# Reading a minibinder interface, side chain by side chain

The target was a homing endonuclease LAGLIDADG domain-containing protein from Bacteria candidate phyla.

Target sequence: MDQNKNWIKLIPIDIGHYLAGFADGEGSFNISMRKRESGLGWQLDPSFNVSQKDRTILALFKRYLGCGTLRQRKDGVTYYEVRDTSSLHNVVIPFFKRFQLLSASKKRNFSIFRRIIESMYRNEHSSYDGLKKILELREVLNEGKGRKRKYTISDLKHQRGILRDYTPNPLLSIERRGKI

Starting minibinder: SNKESLKNFEELSDELFEVVEKGGSEEEIIEVAKKAKNKSVLEDLGELLAYVFPKYRELKEKIEKIKD

The two are predicted to dock like this:
Amino acid sequence: MDQNKNWIKLIPIDIGHYLAGFADGEGSFNISMRKRESGLGWQLDPSFNVSQKDRTILALFKRYLGCGTLRQRKDGVTYYEVRDTSSLHNVVIPFFKRFQLLSASKKRNFSIFRRIIESMYRNEHSSYDGLKKILELREVLNEGKGRKRKYTISDLKHQRGILRDYTPNPLLSIERRGKI
Amino acid sequence: SNKESLKNFEELSDELFEVVEKGGSEEEIIEVAKKAKNKSVLEDLGELLAYVFPKYRELKEKIEKIKD
Repeated sequence: MDQNKNWIKLIPIDIGHYLAGFADGEGSFNISMRKRESGLGWQLDPSFNVSQKDRTILALFKRYLGCGTLRQRKDGVTYYEVRDTSSLHNVVIPFFKRFQLLSASKKRNFSIFRRIIESMYRNEHSSYDGLKKILELREVLNEGKGRKRKYTISDLKHQRGILRDYTPNPLLSIERRGKI
Repeated sequence: SNKESLKNFEELSDELFEVVEKGGSEEEIIEVAKKAKNKSVLEDLGELLAYVFPKYRELKEKIEKIKD
């Protein structure tokens, strides 16, 4: 995204508020969690998405945010989705700071999501303590009721307990403390 | 109505926006629309065009007739 152009001012005010209203009704901010074989053993997959039968509305999101993709679920539901941390940090978050969500629940969830994305953008999830703090926020995102929450902060803590039964490699300890 | 139709619409909607924003002619817009794989995509492109770009709203009917 081109920070020097102040792209958000180029969005017509009616369209910006219209899209925010749509997201207030049909949008969601999600952090999914899956196992990985590298790093701390966990991958966080953030997303912002909007579900709608009308593909033209979804194309408006893609056009005016300048990022994201149109996708279809197995059940046939069509949606607009942004999944990369860079676009979430540099586009989605500034968009909703300018064109605010109005419902109390969406405002709260956006605030929590913003804190998670800012932390991920700074790569704070590469440490155990940083990942733990993000998962604490995730516990209250969407009141903890996200669909398909196969893994939670408990799974991180359980895995950490297993790792403490080993004598850690000194290089891994140094990497966690000092390597950027 | 399927993944192929959605992908076709997504690609053509991107191309349509690019053409229109560069001041493209009606002929250039029609050339984008002709790449639609089915009538449903054509109708959605026409609706998108008319909604976002009022000066091309009459072109919606031409686009929707491409696959008579």

All structures and binding outcomes here were computed, and none was measured in the lab.

## The two contact helices

The first candidate was L48K, in the binder's third helix, where the leucine rested against the target's T56, A59 and L60. Relative to the starting design, it lowered predicted affinity. The variant could not be placed on the target with confidence, probably because a charged lysine is costly to bury against a largely nonpolar patch.

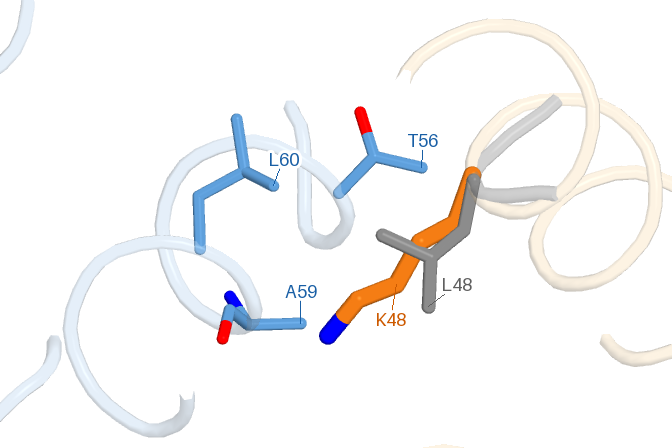
L48K laid onto the earlier design's pose near the target's T56, A59 and L60, with the old side chain in gray, the new one in orange and target residues in blue. Only one of the repeated predictions is pictured each time, with dashes for its possible hydrogen bonds; the discussion ignores those that don't recur across predictions.

E10L changed a first-helix glutamate that lay against the target's K62 and L70, forming a salt bridge with the lysine and a hydrogen bond to the L70 backbone. With this substitution, binding was expected to weaken. No reliable pose emerged. Leucine can make neither polar interaction, which may explain the loss.

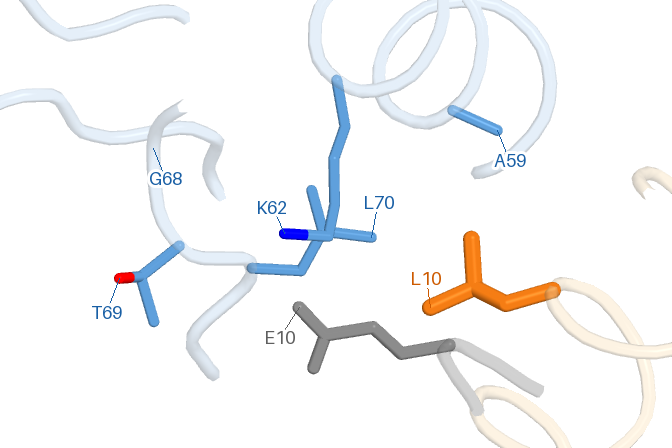
E10L beside the target's K62, T69 and L70.

Y51M replaced a third-helix tyrosine that touched the target's Y18 and L60. The binder was predicted to grip better, and this became the current lead. Methionine met the target's I57 and L60. Meanwhile the binder's L48 lost touch with L60, and its E47 no longer sat near the target's like-charged D54. A flexible side chain may have let the helix settle more comfortably.

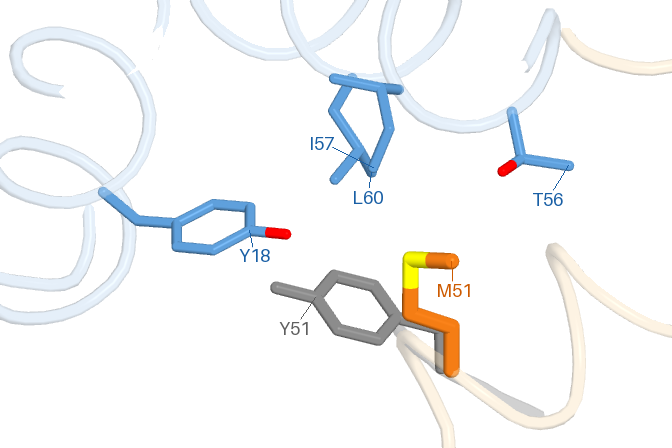
Y51M among the target's Y18, I57 and L60.

L6A/L48Y altered both helices. The binder's L6 nestled among the target's R55, L70, R71, Q72 and T78, while L48 touched T56 and A59. Here computed binding fell sharply, and the pose was uncertain. Alanine could have left a hollow and tyrosine could have crowded its site, but the pair did not separate these effects.

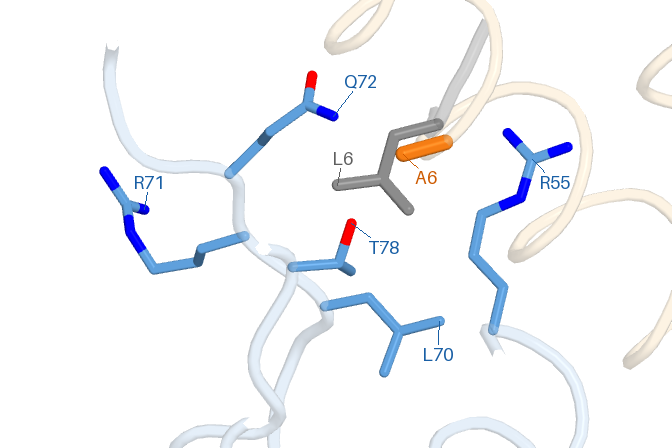
L6A laid onto the earlier pose, with the target's R55, L70, R71, Q72 and T78.

F9L/E47L came next. The binder's F9 lay across the target's R55, T56, A59 and L70, and E47 touched T56. The predicted effect was unfavorable, with no dependable placement. Leucine may have covered too little of the surface under the aromatic ring, though the lost glutamate could also have mattered.

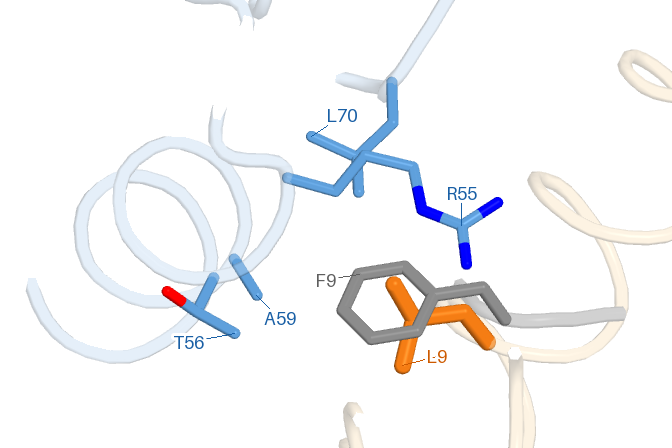
F9L against the target's R55, T56, A59 and L70.

## Charged side chains and their neighbors

E18D shortened a first-helix glutamate that had no consistent target contact. The variant was predicted to bind about as tightly as the current lead and was not kept. Aspartate formed a salt bridge with the target's R63, and the binder's L48 regained L60. Exposed salt bridges compete with water, so this one may have added little.

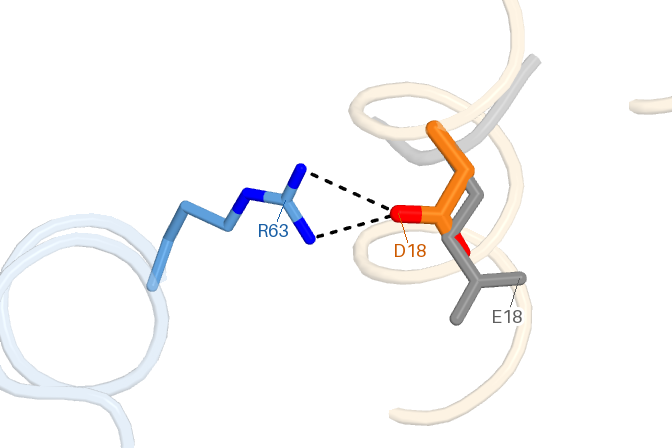
E18D near the target's R63.

E10R/D44N replaced two binder acids: E10, which paired with the target's K62 and bonded to the L70 backbone, and D44, a third-helix partner of the target's R55. Against the current lead, predicted affinity dropped steeply. The pose was unreliable. Arginine would bring positive charge toward K62, and asparagine would give up the attraction to R55, so either could have contributed.

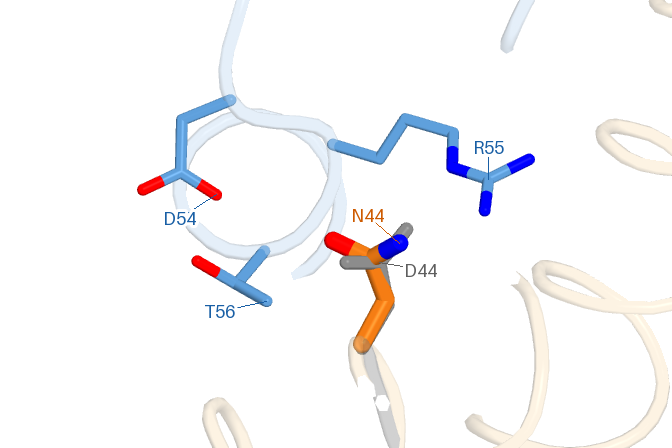
D44N laid onto the earlier pose beside the target's D54, R55 and T56.

L6F enlarged the binder leucine seated among the target's R55, L70, R71, Q72 and T78. With it, the interaction was expected to weaken greatly, and no convincing pose was found. Since this substitution came alone, it suggested that the site is selective about shape and that being hydrophobic is not enough.

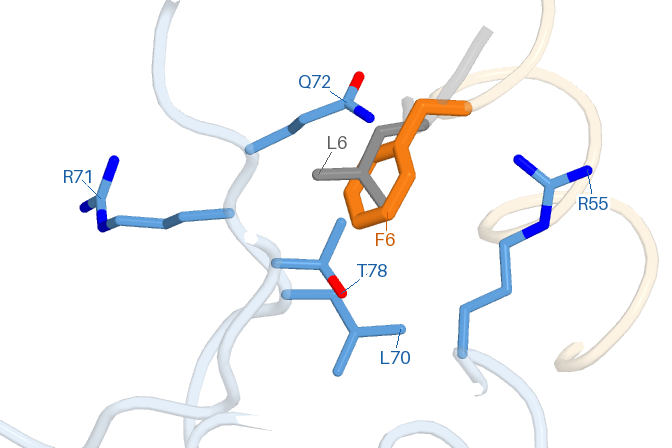
L6F among the target's R55, L70, R71, Q72 and T78.

E10D/N38D shortened the binder's partner for the target's K62 and L70 and changed a loop asparagine with no lasting target contact. The modelled grip improved, making this the current lead. D10 kept the salt bridge and the L70 contact but lost the backbone hydrogen bond, while D38 stayed off the interface. The binder's L48 regained the target's L60, and its D44 drew near the like-charged D54.

Those contacts did not explain the gain or assign it to either substitution. They did suggest that charge mattered more at position 10 than the hydrogen bond.

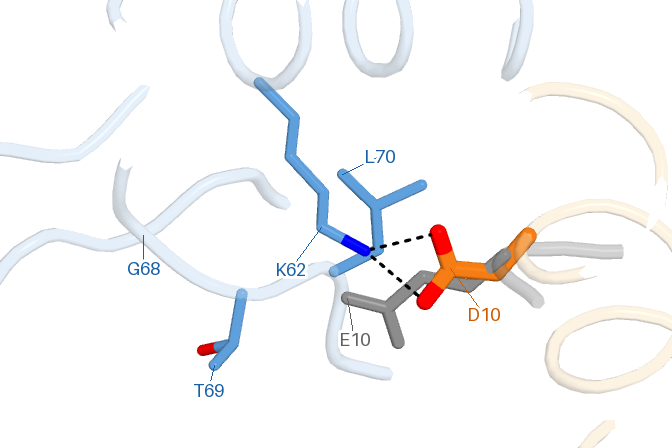
E10D beside the target's K62, T69 and L70.

## Around the target's T56, L60 and R63

L48V/V52I changed neighboring turns of the binder's third helix. L48 touched the target's T56, A59 and L60, and V52 touched L60. Here predicted binding declined. V48 reached only T56, while I52 kept L60 and added the target's Y64. Valine may have been too small, or the larger residue at 52 may have fitted poorly.

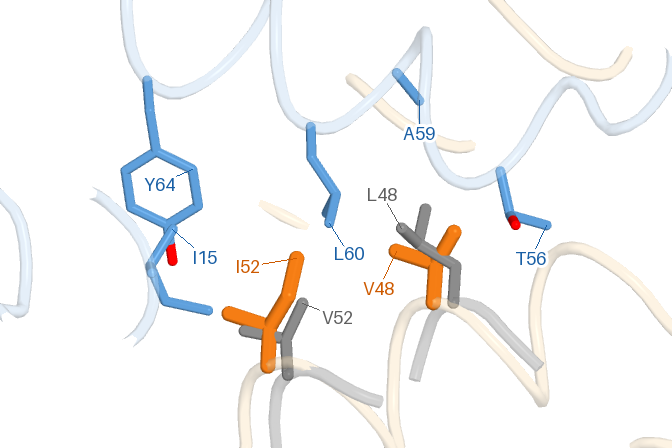
L48V/V52I near the target's T56, A59, L60 and Y64.

E18D/L48I combined changes to the binder's E18, now just grazing the target's R63, and L48, still against T56, A59 and L60. The computed effect was favorable, and the pair entered the current lead. D18 formed a salt bridge with R63, and the binder's D14 switched from the target's K62 to R63 as well. I48 touched only T56, as valine had.

Gathering acids around the arginine may have helped. However, E18D alone had been neutral in an earlier design and L48I was never tried alone, so the credit remained shared.

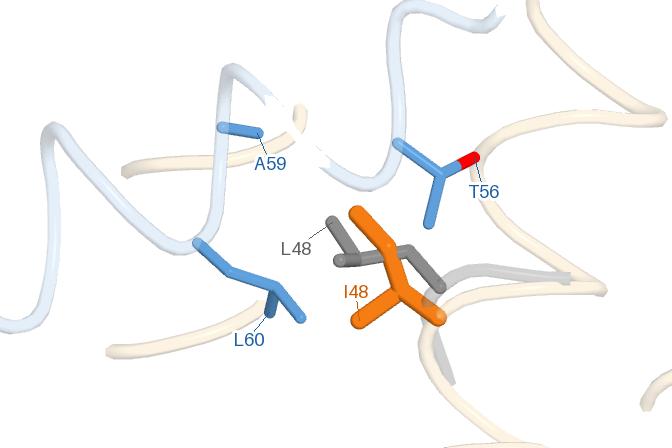
L48I beside the target's T56, A59 and L60.

D10I/F17W involved two first-helix residues: D10, paired with the target's K62 and touching L70, and F17, resting on L60 and R63. This variant was predicted to bind far less tightly than the current lead. I10 kept only L70, and the binder's D14 lost its bridge to R63. W17 spread onto the target's A59 and Y64, but broader coverage did not rescue the pair. Lost charge pairing was a plausible cause, as was crowding by tryptophan.

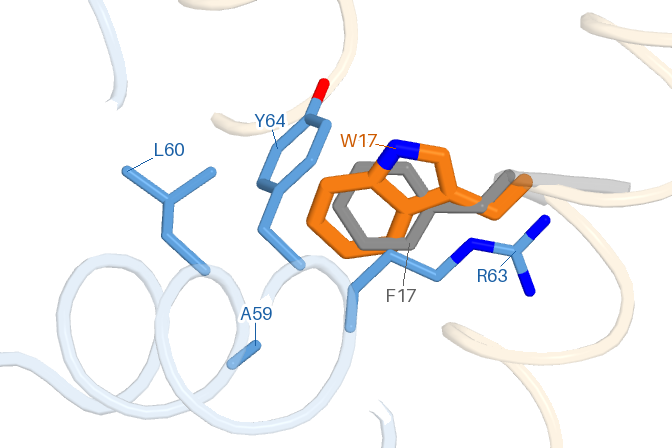
F17W against the target's A59, L60, R63 and Y64.

E47F/I48R replaced adjacent binder residues that both touched the target's T56. Compared with the current lead, it greatly reduced predicted affinity and left the pose unresolved. Arginine echoed the earlier lysine at 48, suggesting that this site resists a long, charged side chain, although the phenylalanine may have shared the blame.

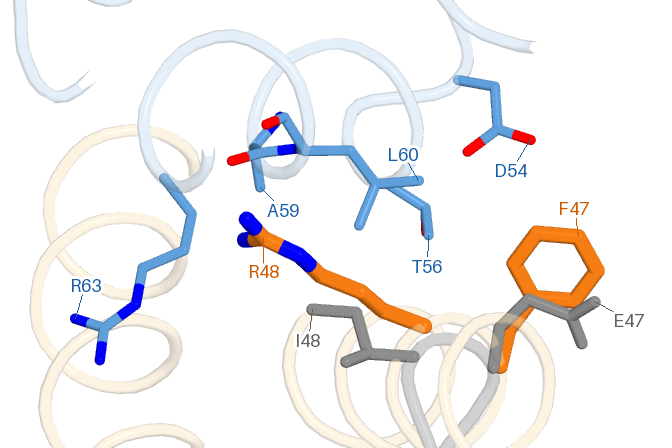
E47F/I48R laid onto the earlier pose near the target's D54, T56, A59 and L60.

## The strand site and the interface edges

L6V/D18K altered the binder's L6, now against the target's strand residues L70, R71, Q72 and T78, and D18, paired with R63. Binding was expected to weaken substantially. V6 touched the same residues, but K18 made no stable contact, and the binder's D14 swung from R63 back to K62. Lysine may have disrupted the acidic cluster, while valine may have filled its site less snugly.

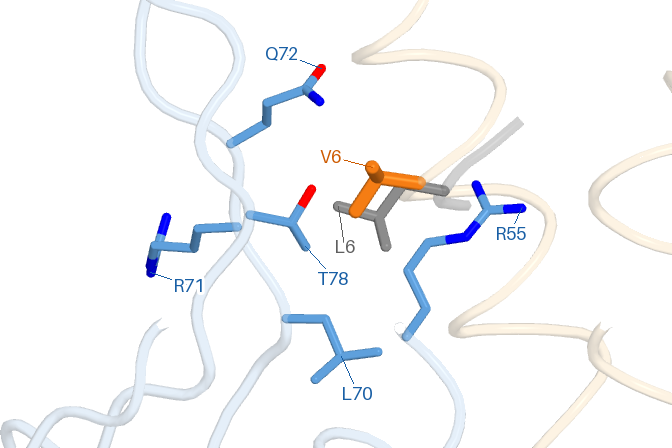
L6V among the target's L70, R71, Q72 and T78.

L6R/E47H changed the same binder leucine on the target's strands, along with the glutamate touching T56. The predicted grip was much worse, and no trustworthy pose emerged. Arginine would put a long, positive side chain beside the target's R71, a likely mismatch, though histidine's part was not isolated.

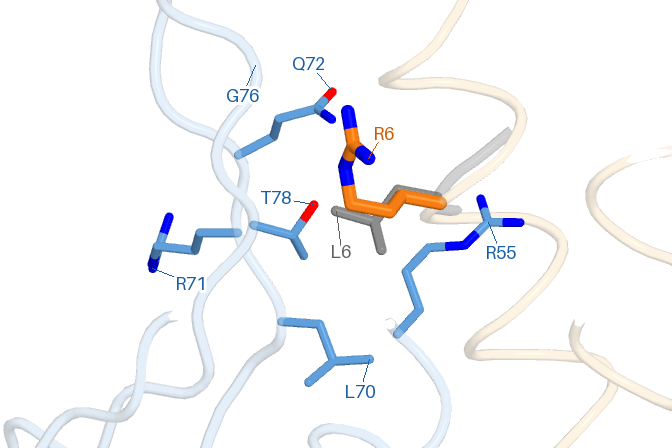
L6R laid onto the earlier pose near the target's L70, R71, Q72 and T78.

E47K/Y56H reversed the charge of the binder residue touching the target's T56 and replaced a loop tyrosine with no regular target contact. Here computed binding rose, giving a new current lead. K47 still touched T56, the binder's F9 regained contact with that threonine, and H56 stayed off the interface. Lysine may suit the vicinity of the target's acidic D54, but no salt bridge appeared, and an indirect effect of H56 remained possible.

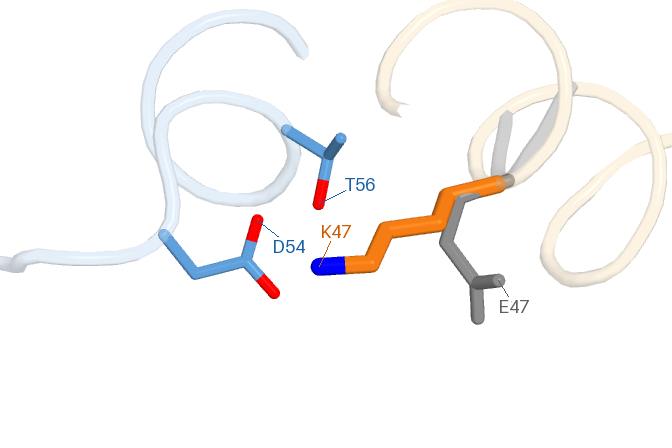
E47K near the target's D54 and T56.

N2E/E11K changed two first-helix residues: N2, which brushed the target's Q72, and E11, which had no persistent contact. The predicted effect was neutral, so the current lead stayed. E2 only skimmed the target's Q72 and G76, and K11 found no partner. Both were probably too peripheral to matter much.

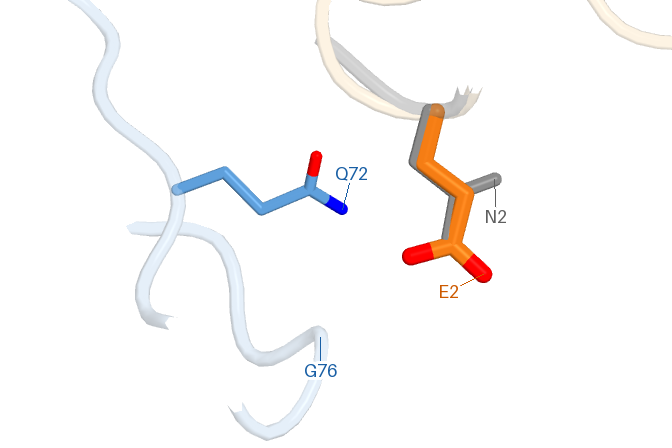
N2E near the target's Q72 and G76.

## What this target wants

The best design carried E10D/E18D/N38D/E47K/L48I/Y51M/Y56H. It had a confidently modelled interface and was predicted to bind far better than the starting design.

Final sequence: SNKESLKNFDELSDELFDVVEKGGSEEEIIEVAKKAKDKSVLEDLGKILAMVFPKHRELKEKIEKIKD

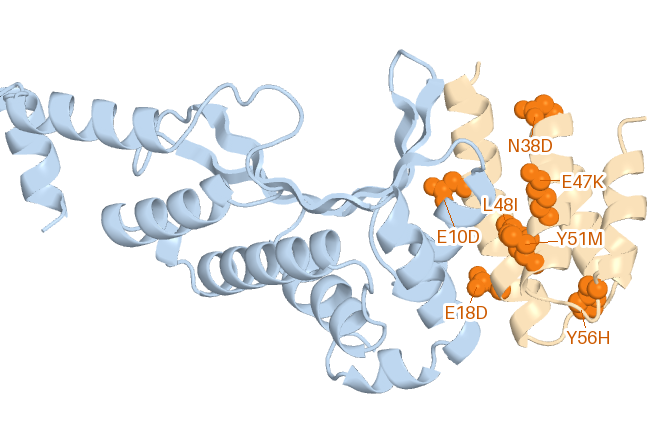
The whole final complex, with the target in pale blue, the binder in pale orange and side chains that differ from the start as orange spheres.

The predictions favored keeping leucine at binder position 6, against the target's L70, R71 and T78. Every candidate that replaced it fared much worse, although only phenylalanine was tried alone. The binder's F9 and F17 supplied aromatic contact across the target's helix and also seemed worth keeping, on evidence from paired substitutions.

The target's basic residues favored acidic partners: the binder's D10 for K62, its D14, D18 and E21 for R63, and its D44 for R55. Hydrogen bonds from the binder's S5 and S40 to R55, and from its K3 to Q72, were present in both the starting and final designs but went untested.

On the binder's third helix, the predictions favored medium-sized nonpolar side chains facing the target's T56 and L60: isoleucine or leucine at 48, methionine at 51 and valine at 52. Y51M was the only predicted gain traceable to a single substitution, while lysine at 47 was favored as part of a pair.

The changes to avoid, by these predictions, were replacing the leucine at binder position 6, removing the acid at 10 and putting positive charge at 48, with more tentative warnings against lysine at 18 and bulkier rings at 17 or 48. Throughout, a side chain's shape and charge appeared to be better guides than how much of the target it touched.